# Recognizing a DUF4440 protein with a minibinder

The site on this bacterial DUF4440 domain-containing protein poses a mixed chemical problem. Its strands carry arginines beside a glycine and several hydrophobic residues, while a nearby helix adds glutamate and histidine. Any partner must bury surface while compensating these polar groups for the water they lose.

Target sequence: MRVNAPGELPHAFAAAWMARDAAALAALFVPDADFVNVVGIWWQDRGAIEAAHYYGLTTFFRDSVLSVGRVKLRMLGADHAVVHARMRLRGQYAPDGGIAADRQNMLTFVCTRDALGWQAVAVQNTDIVAGAETLVVEGAGLRPQDYRDTT

Starting binder, 72 residues: SREEDFKKIEELMQEWTEEDLEEVLEELKTGKIRSLFFVNPFKPTEELLSDEDVEKIKEIIRRILERIRRER

Predicted starting complex, target first:
């Protein structure tokens, strides 16, 4: 599936997510695309991207809402682009079955165009942690840290 | 029409965070944003904003920010 402009890819991604349509979501990617999730799990083709999203969208994301905020486009010539999109994710189920708090994410799309339109060759997903500056490993856990707040 | 563009911009921005809105408001004030694309990514980058367009978009953003701040 192609979109008409690279800036549309975040919205097409969110639309497929809202439809719970993992196949439509994966069709936004080239066959050998890369997707790195928020914790660094690396899906290295369209099939892996589809399977991972099918799992989430039928389990803990099944009632979730994904919406697109600000989108920034950088063209790298006529046929390639980088797109940054802030997104909001609401309604994720926690492991205990309750509704988890809202999350925000930055998705970076690396995009290419062919005769049919635009697709993603790669996506990187990073969670936005308000008030944090970086991460630190502490004990068995990984936690957000803000060193600026200690002054 | 430009009125249809403003309606679409307002619709899209209802889902934006306070941070998104504040950033774009500041960039409109300083002239850093010149293309309709940066407020409506479904439009081509070649379609530019007039001074009147910028002032209307600032007004839209301020109204949405007032709503967000009142509701939190």
């Amino acid at each position: 599936m192609r979109v008409n402009a690279p800036g549309e890819l975040p919205h097409a991604f969110a639309a497929a997510w809202m439809a719970r349509d993992a196949a439509a979501l994966a069709a936004l990617f080239v066959p050998d695309a890369d997707f790195v999730n928020v914790v660094g799990i690396w899906w290295q083709d369209r099939g892996a991207i589809e399977a991972a999203h099918y799992y989430g969208l039928t389990t803990f994301f099944r009632d979730s809402v994904l919406s697109v905020g600000r989108v920034k486009l950088r063209m790298l010539g006529a046929d390639h682009a980088v797109v940054h999109a802030r997104m909001r994710l609401r309604g994720q189920y926690a492991p205990d079955g309750g509704i988890a708090a809202d999350r925000q994410n930055m998705l970076t799309f690396v995009c290419t165009r062919d005769a049919l339109g635009w697709q993603a060759v790669a996506v990187q997903n990073t969670d936005i942690v308000a008030g944090a500056e970086t991460l630190v490993v502490e004990g068995a856990g990984l936690r957000p840290q803000d060193y600026r707040d200690t002054t | 029409s430009r009125e249809e563009d403003f309606k679409k911009i307002e619709e899209l921005m209802q889902e934006w965070t306070e941070e998104d809105l504040e950033e774009v408001l500041e960039e409109l004030k300083t002239g850093k944003i010149r293309s309709l694309f940066f407020v409506n990514p479904f439009k081509p980058t070649e379609e530019l904003l007039s001074d009147e367009d910028v002032e209307k978009i600032k007004e839209i953003i301020r109204r949405i920010l007032e709503r967000i701040r009142r509701e939190r």

All structures and binding outcomes here were computed, not measured. Every swap was in the binder.

## 1. E23L

E23, on the binder's second helix, formed salt bridges with target R70 and R86. Carrying E23L, the binder was predicted to bind less well than the starting design. Leucine only grazed R70, and although binder D20 gained packing against R86, this probably could not repay the lost charge pairing.

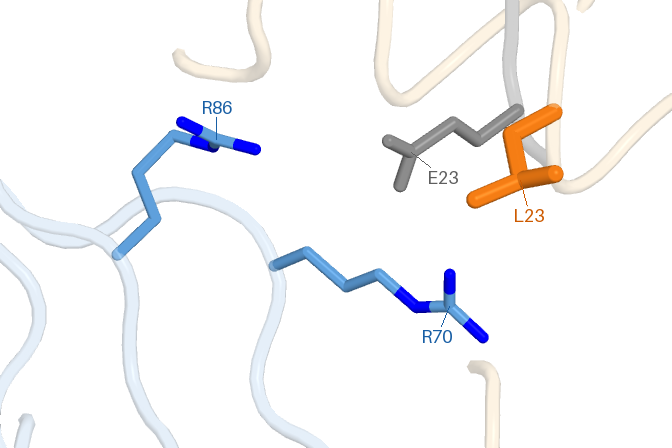
E23L beside target R70 and R86, with the old side chain gray, the new one orange and target residues blue. The close-ups each come from a single predicted structure, whose polar contacts are dashed; only those that persist from model to model count as bonds in the text.

## 2. W16Y/F42P

Binder loop residue W16 lay against target G69 and R70 and hydrogen-bonded to the G69 backbone; F42, in another loop, covered target E8 and H11. The pair likely made a looser binder in the model and was dropped. Tyrosine kept the packing without the hydrogen bond, proline met target L73 and M75, and the pose shifted. Either swap could have been responsible.

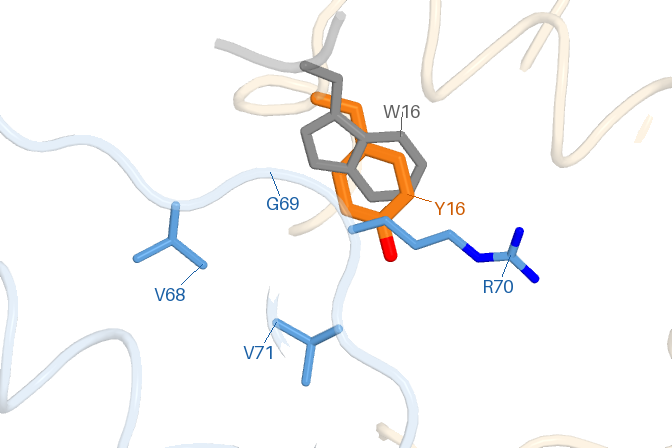
W16Y beside target V68, G69, R70 and V71.

## 3. I33V/F42L

Binder loop residue I33 brushed target R70, while F42 rested on target E8 and H11. Predicted binding with I33V/F42L held about level, and the starting design stayed. Both replacements kept those contacts, suggesting that position 42 did not strictly need an aromatic ring.

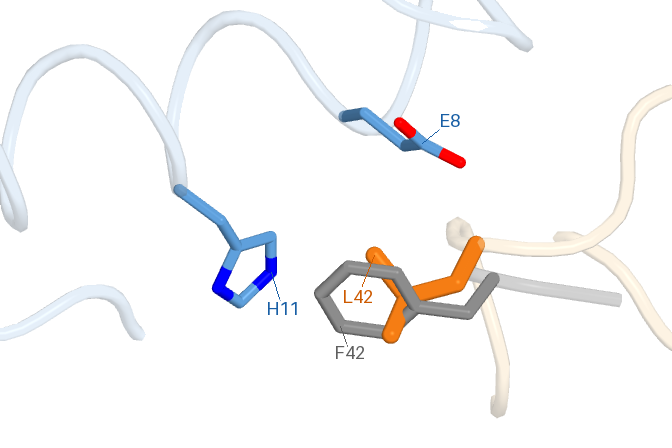
F42L beside target E8 and H11.

## 4. E27R/F37I

E27, on the binder's second helix, paired with target R70, and loop residue F37 touched target G7 and L73. Carrying both swaps, the binder was essentially unchanged in predicted binding, and neither was kept. Arginine found no stable partner, and isoleucine retained only L73. Binder D20 traded its hydrogen bond to the R70 backbone for a salt bridge with that residue, perhaps offsetting the lost pair.

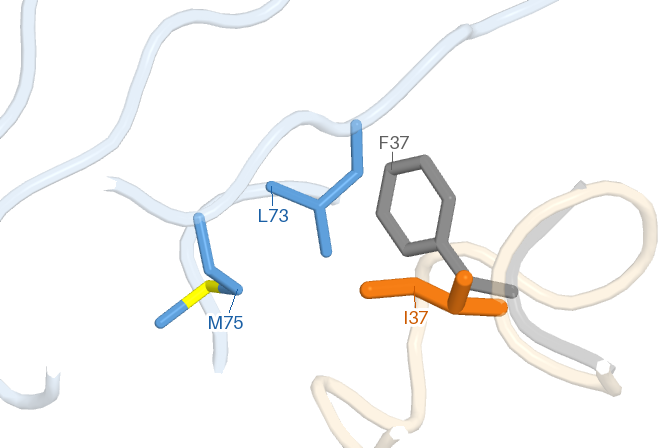
F37I near target L73 and M75, with the old binder laid onto the new pose.

## 5. L36I/E46K

Neither L36 nor E46, both binder loop residues, had a lasting contact with the target. L36I/E46K likely made a tighter binder in the model, and the mutant became the best design so far. The new side chains also stayed clear of the target. Elsewhere, binder P44 gained target A5, while binder E19 lost its bridge to target R86 and binder F37 left target G7. These contacts did not clearly explain the gain.

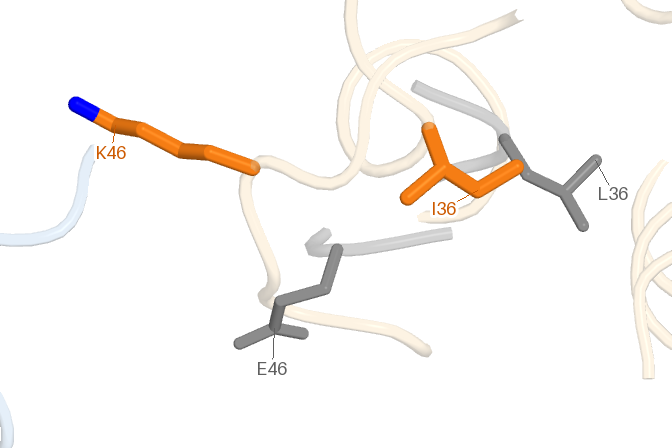
L36I and E46K, with no target residue near enough to be drawn.

## 6. F38D

Binder loop residue F38 made only glancing contact with target V71. Predicted binding with F38D improved, and the swap joined L36I/E46K in the best design so far. Aspartate touched V71 just as lightly, so the contacts offered no explanation. An acid may simply have suited a loop near an arginine-rich surface.

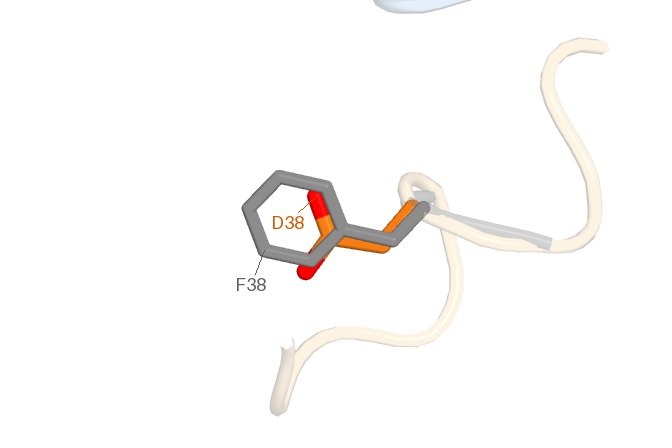
F38D, with no target residue close enough to appear.

## 7. L12E/E27A

L12, on the binder's first helix, skimmed target H11, and E27 bridged to target R70. Carrying L12E/E27A, the binder was severely impaired in predicted binding relative to the best design so far. The new glutamate hydrogen-bonded to H11, but alanine lost hold of R70. The missing salt bridge plausibly contributed, though a cost from the new charge could not be excluded.

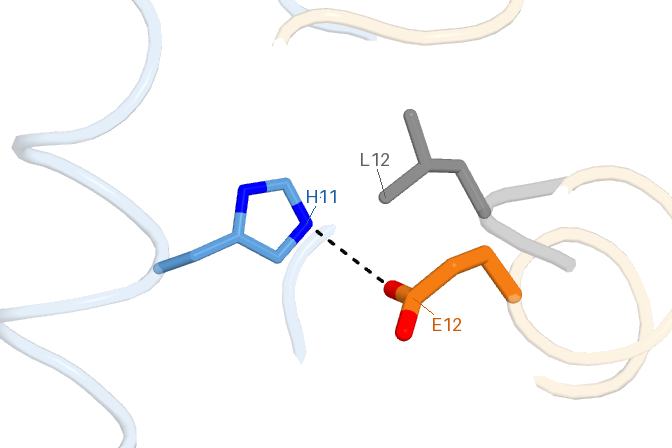
L12E beside target H11.

## 8. F37Q

Binder F37 now leaned on target L73 alone. F37Q likely tightened binding in the model and was carried forward. Glutamine preserved the packing and added a hydrogen bond to the L73 backbone, while binder F42 and P44 gained target G7 and M75, respectively. The amide probably helped by satisfying a strand backbone group, which a phenyl ring could not do.

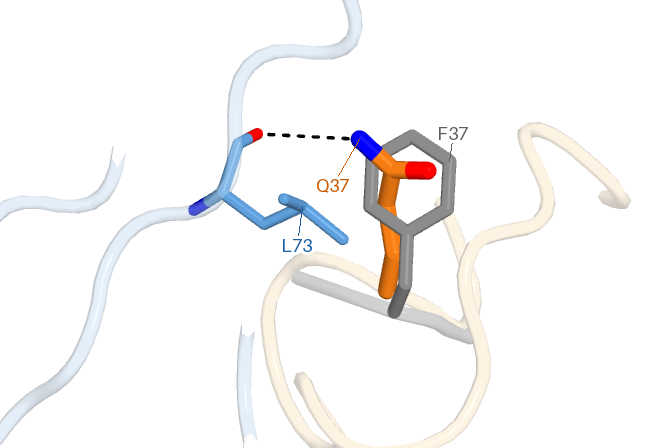
F37Q beside target L73.

## 9. E19Q/E23Q

On the binder's second helix, E19 no longer had a steady partner, whereas E23 bridged target R70 and R86. Predicted binding with E19Q/E23Q worsened sharply. Q19 remained unengaged, Q23 scarcely reached R70, and binder D20 and Q37 lost their hydrogen bonds to the target backbone. Because glutamine is close to glutamate in size, lost charge was the likely cause, although the swaps were not separated.

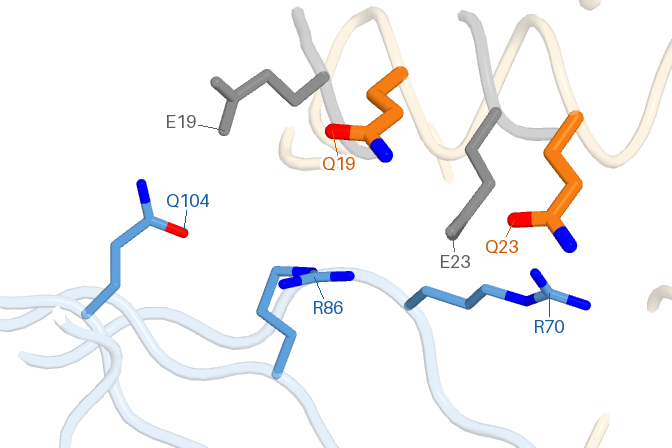
E19Q and E23Q near target R70, R86 and Q104.

## 10. D20W

D20, on the same binder helix, lay against target R70, hydrogen-bonded to its backbone and paired with target R86. Carrying D20W, the binder was predicted to bind far more weakly than the best design so far. Tryptophan spread over target G69, R86, M87, R88 and Q104, but the aspartate's polar bonds vanished, as did binder E23's bridge to R70. Broader packing apparently could not replace that network.

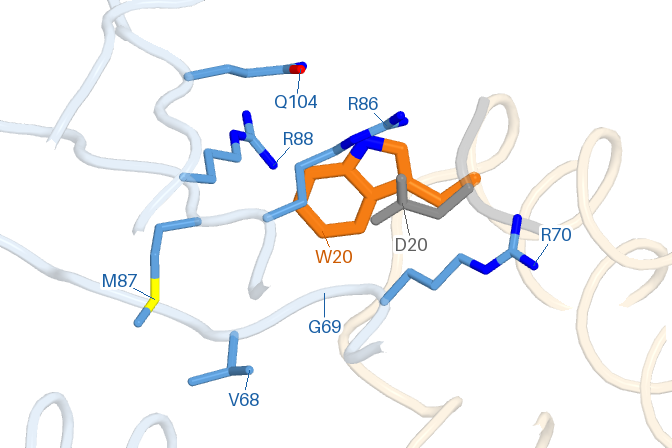
D20W among target residues including G69, R70, R86, M87, R88 and Q104.

## 11. E15N/F42H

E15, on the binder's first helix, lightly touched target S67, V68 and R88; F42 covered target G7, E8 and H11. The pair likely made the modelled binder neither tighter nor looser and was not kept. Asparagine grazed S67, while histidine sat against E8 and H11 and hydrogen-bonded to H11 and the G7 backbone. Those bonds may have only repaid the cost of burying a more polar ring.

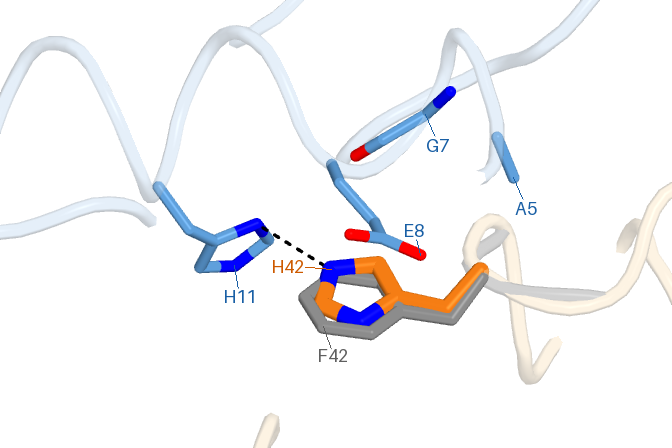
F42H beside target A5, G7, E8 and H11.

## 12. E15N/E23D

Binder E15 sat at the fringe of the interface, while E23 paired with target R70 and R86. Predicted binding with E15N/E23D worsened. Asparagine brushed target R88, and aspartate made only faint contact with R70 and R86. Since E15N had been tolerated in the previous mutant, the shorter reach of aspartate was the likelier cause.

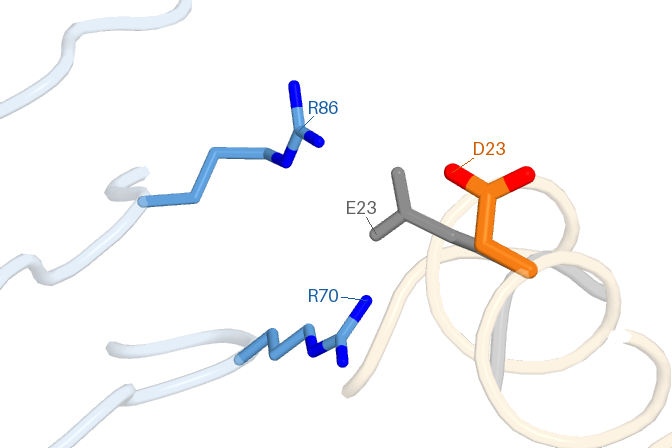
E23D beside target R70 and R86.

## 13. W16S

Binder W16 covered target G69 and R70 and hydrogen-bonded to the G69 backbone. Carrying W16S, the binder was greatly impaired in predicted binding. Serine lost the bond and only skimmed target V68 and G69. Glycine leaves a strand's backbone open to a flat ring, and serine was probably too small to cover it.

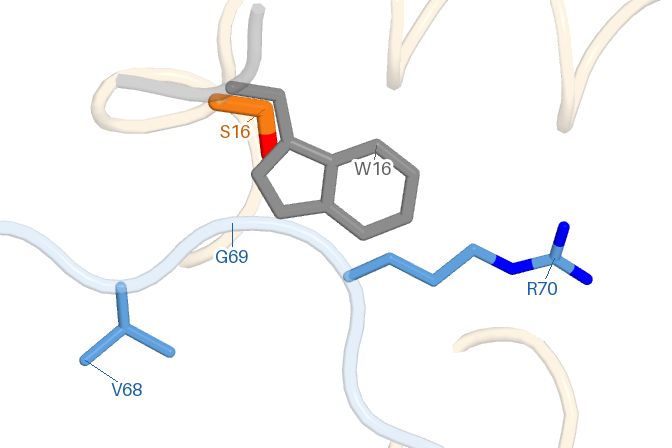
W16S beside target V68, G69 and R70.

## 14. I33F/F42I

Binder I33 hardly met target R70, while F42 rested on target G7, E8 and H11. I33F/F42I likely made a much looser binder in the model. F33 stayed peripheral, I42 kept only E8, and binder Q37 lost its packing on target L73. Isoleucine, branched near the backbone, may have fitted this helix less well than leucine had, but added bulk at position 33 could also have mattered.

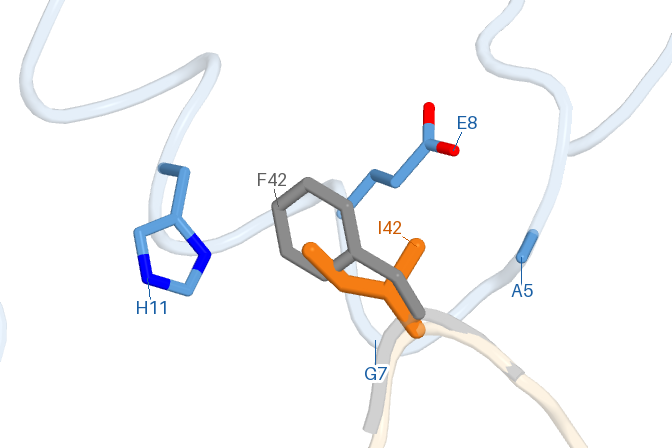
F42I beside target A5, G7, E8 and H11.

## 15. E27G

Binder E27 formed a salt bridge with target R70. Predicted binding with E27G worsened. Glycine offered the target no lasting contact and may also have destabilized the helix. Unlike in the E27R/F37I mutant, no replacement bridge appeared, which could explain the different outcomes.

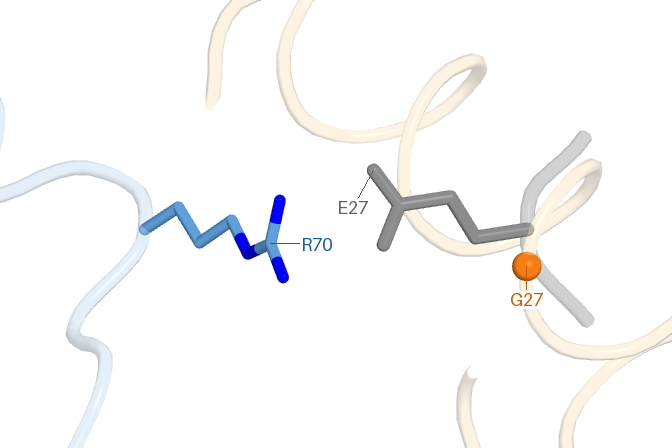
E27G beside target R70.

## 16. W16S/P44F

Binder W16 lay over target G69 and R70, and loop residue P44 touched target A5 and M75. Carrying W16S/P44F, the binder fell far below the best design so far in predicted binding. Phenylalanine extended the proline's contacts to target P6, R113 and W118, but serine was disengaged and binder Q37 lost its hydrogen bond. W16S alone had been costly enough to account for this, leaving the value of P44F unresolved.

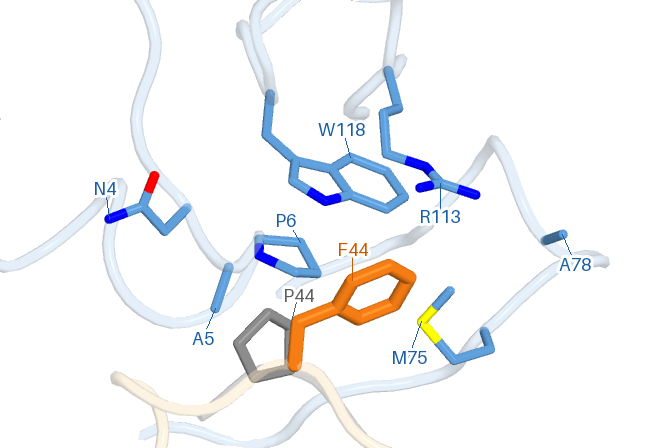
P44F near target A5, P6, M75, R113 and W118, with the old binder laid onto the new pose.

## What the target favored

The best design overall was mutant 8, carrying L36I/F37Q/F38D/E46K. It was predicted to bind far better than the start, with a confidently modelled interface.

Final sequence: SREEDFKKIEELMQEWTEEDLEEVLEELKTGKIRSIQDVNPFKPTKELLSDEDVEKIKEIIRRILERIRRER

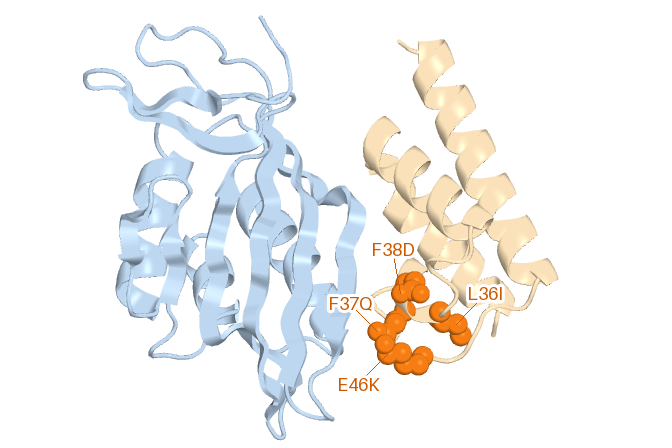
The final complex, with the target pale blue, the binder pale orange and side chains that differ from the start as orange spheres.

The predictions favored an acidic helix face opposite target R70 and R86: aspartate at binder position 20, the full reach of glutamate at 23 and another glutamate at 27, with V24 packing alongside. They also favored tryptophan at binder position 16 over target G69, and glutamine at 37 against target L73, each combining packing with a hydrogen bond to the target backbone.

Against target E8 and H11, binder position 42 kept phenylalanine, with leucine and histidine tolerated in double mutants. Binder L12, P41 and P44 completed the packing, while L36I/E46K and F38D were favored despite little direct contact.

The predictions argued against shrinking binder W16, neutralizing or shortening E23, removing the E27 bridge without a replacement, and trading D20's polar bonds for bulk. Proline and isoleucine at 42 remained suspect, though neither was tested alone.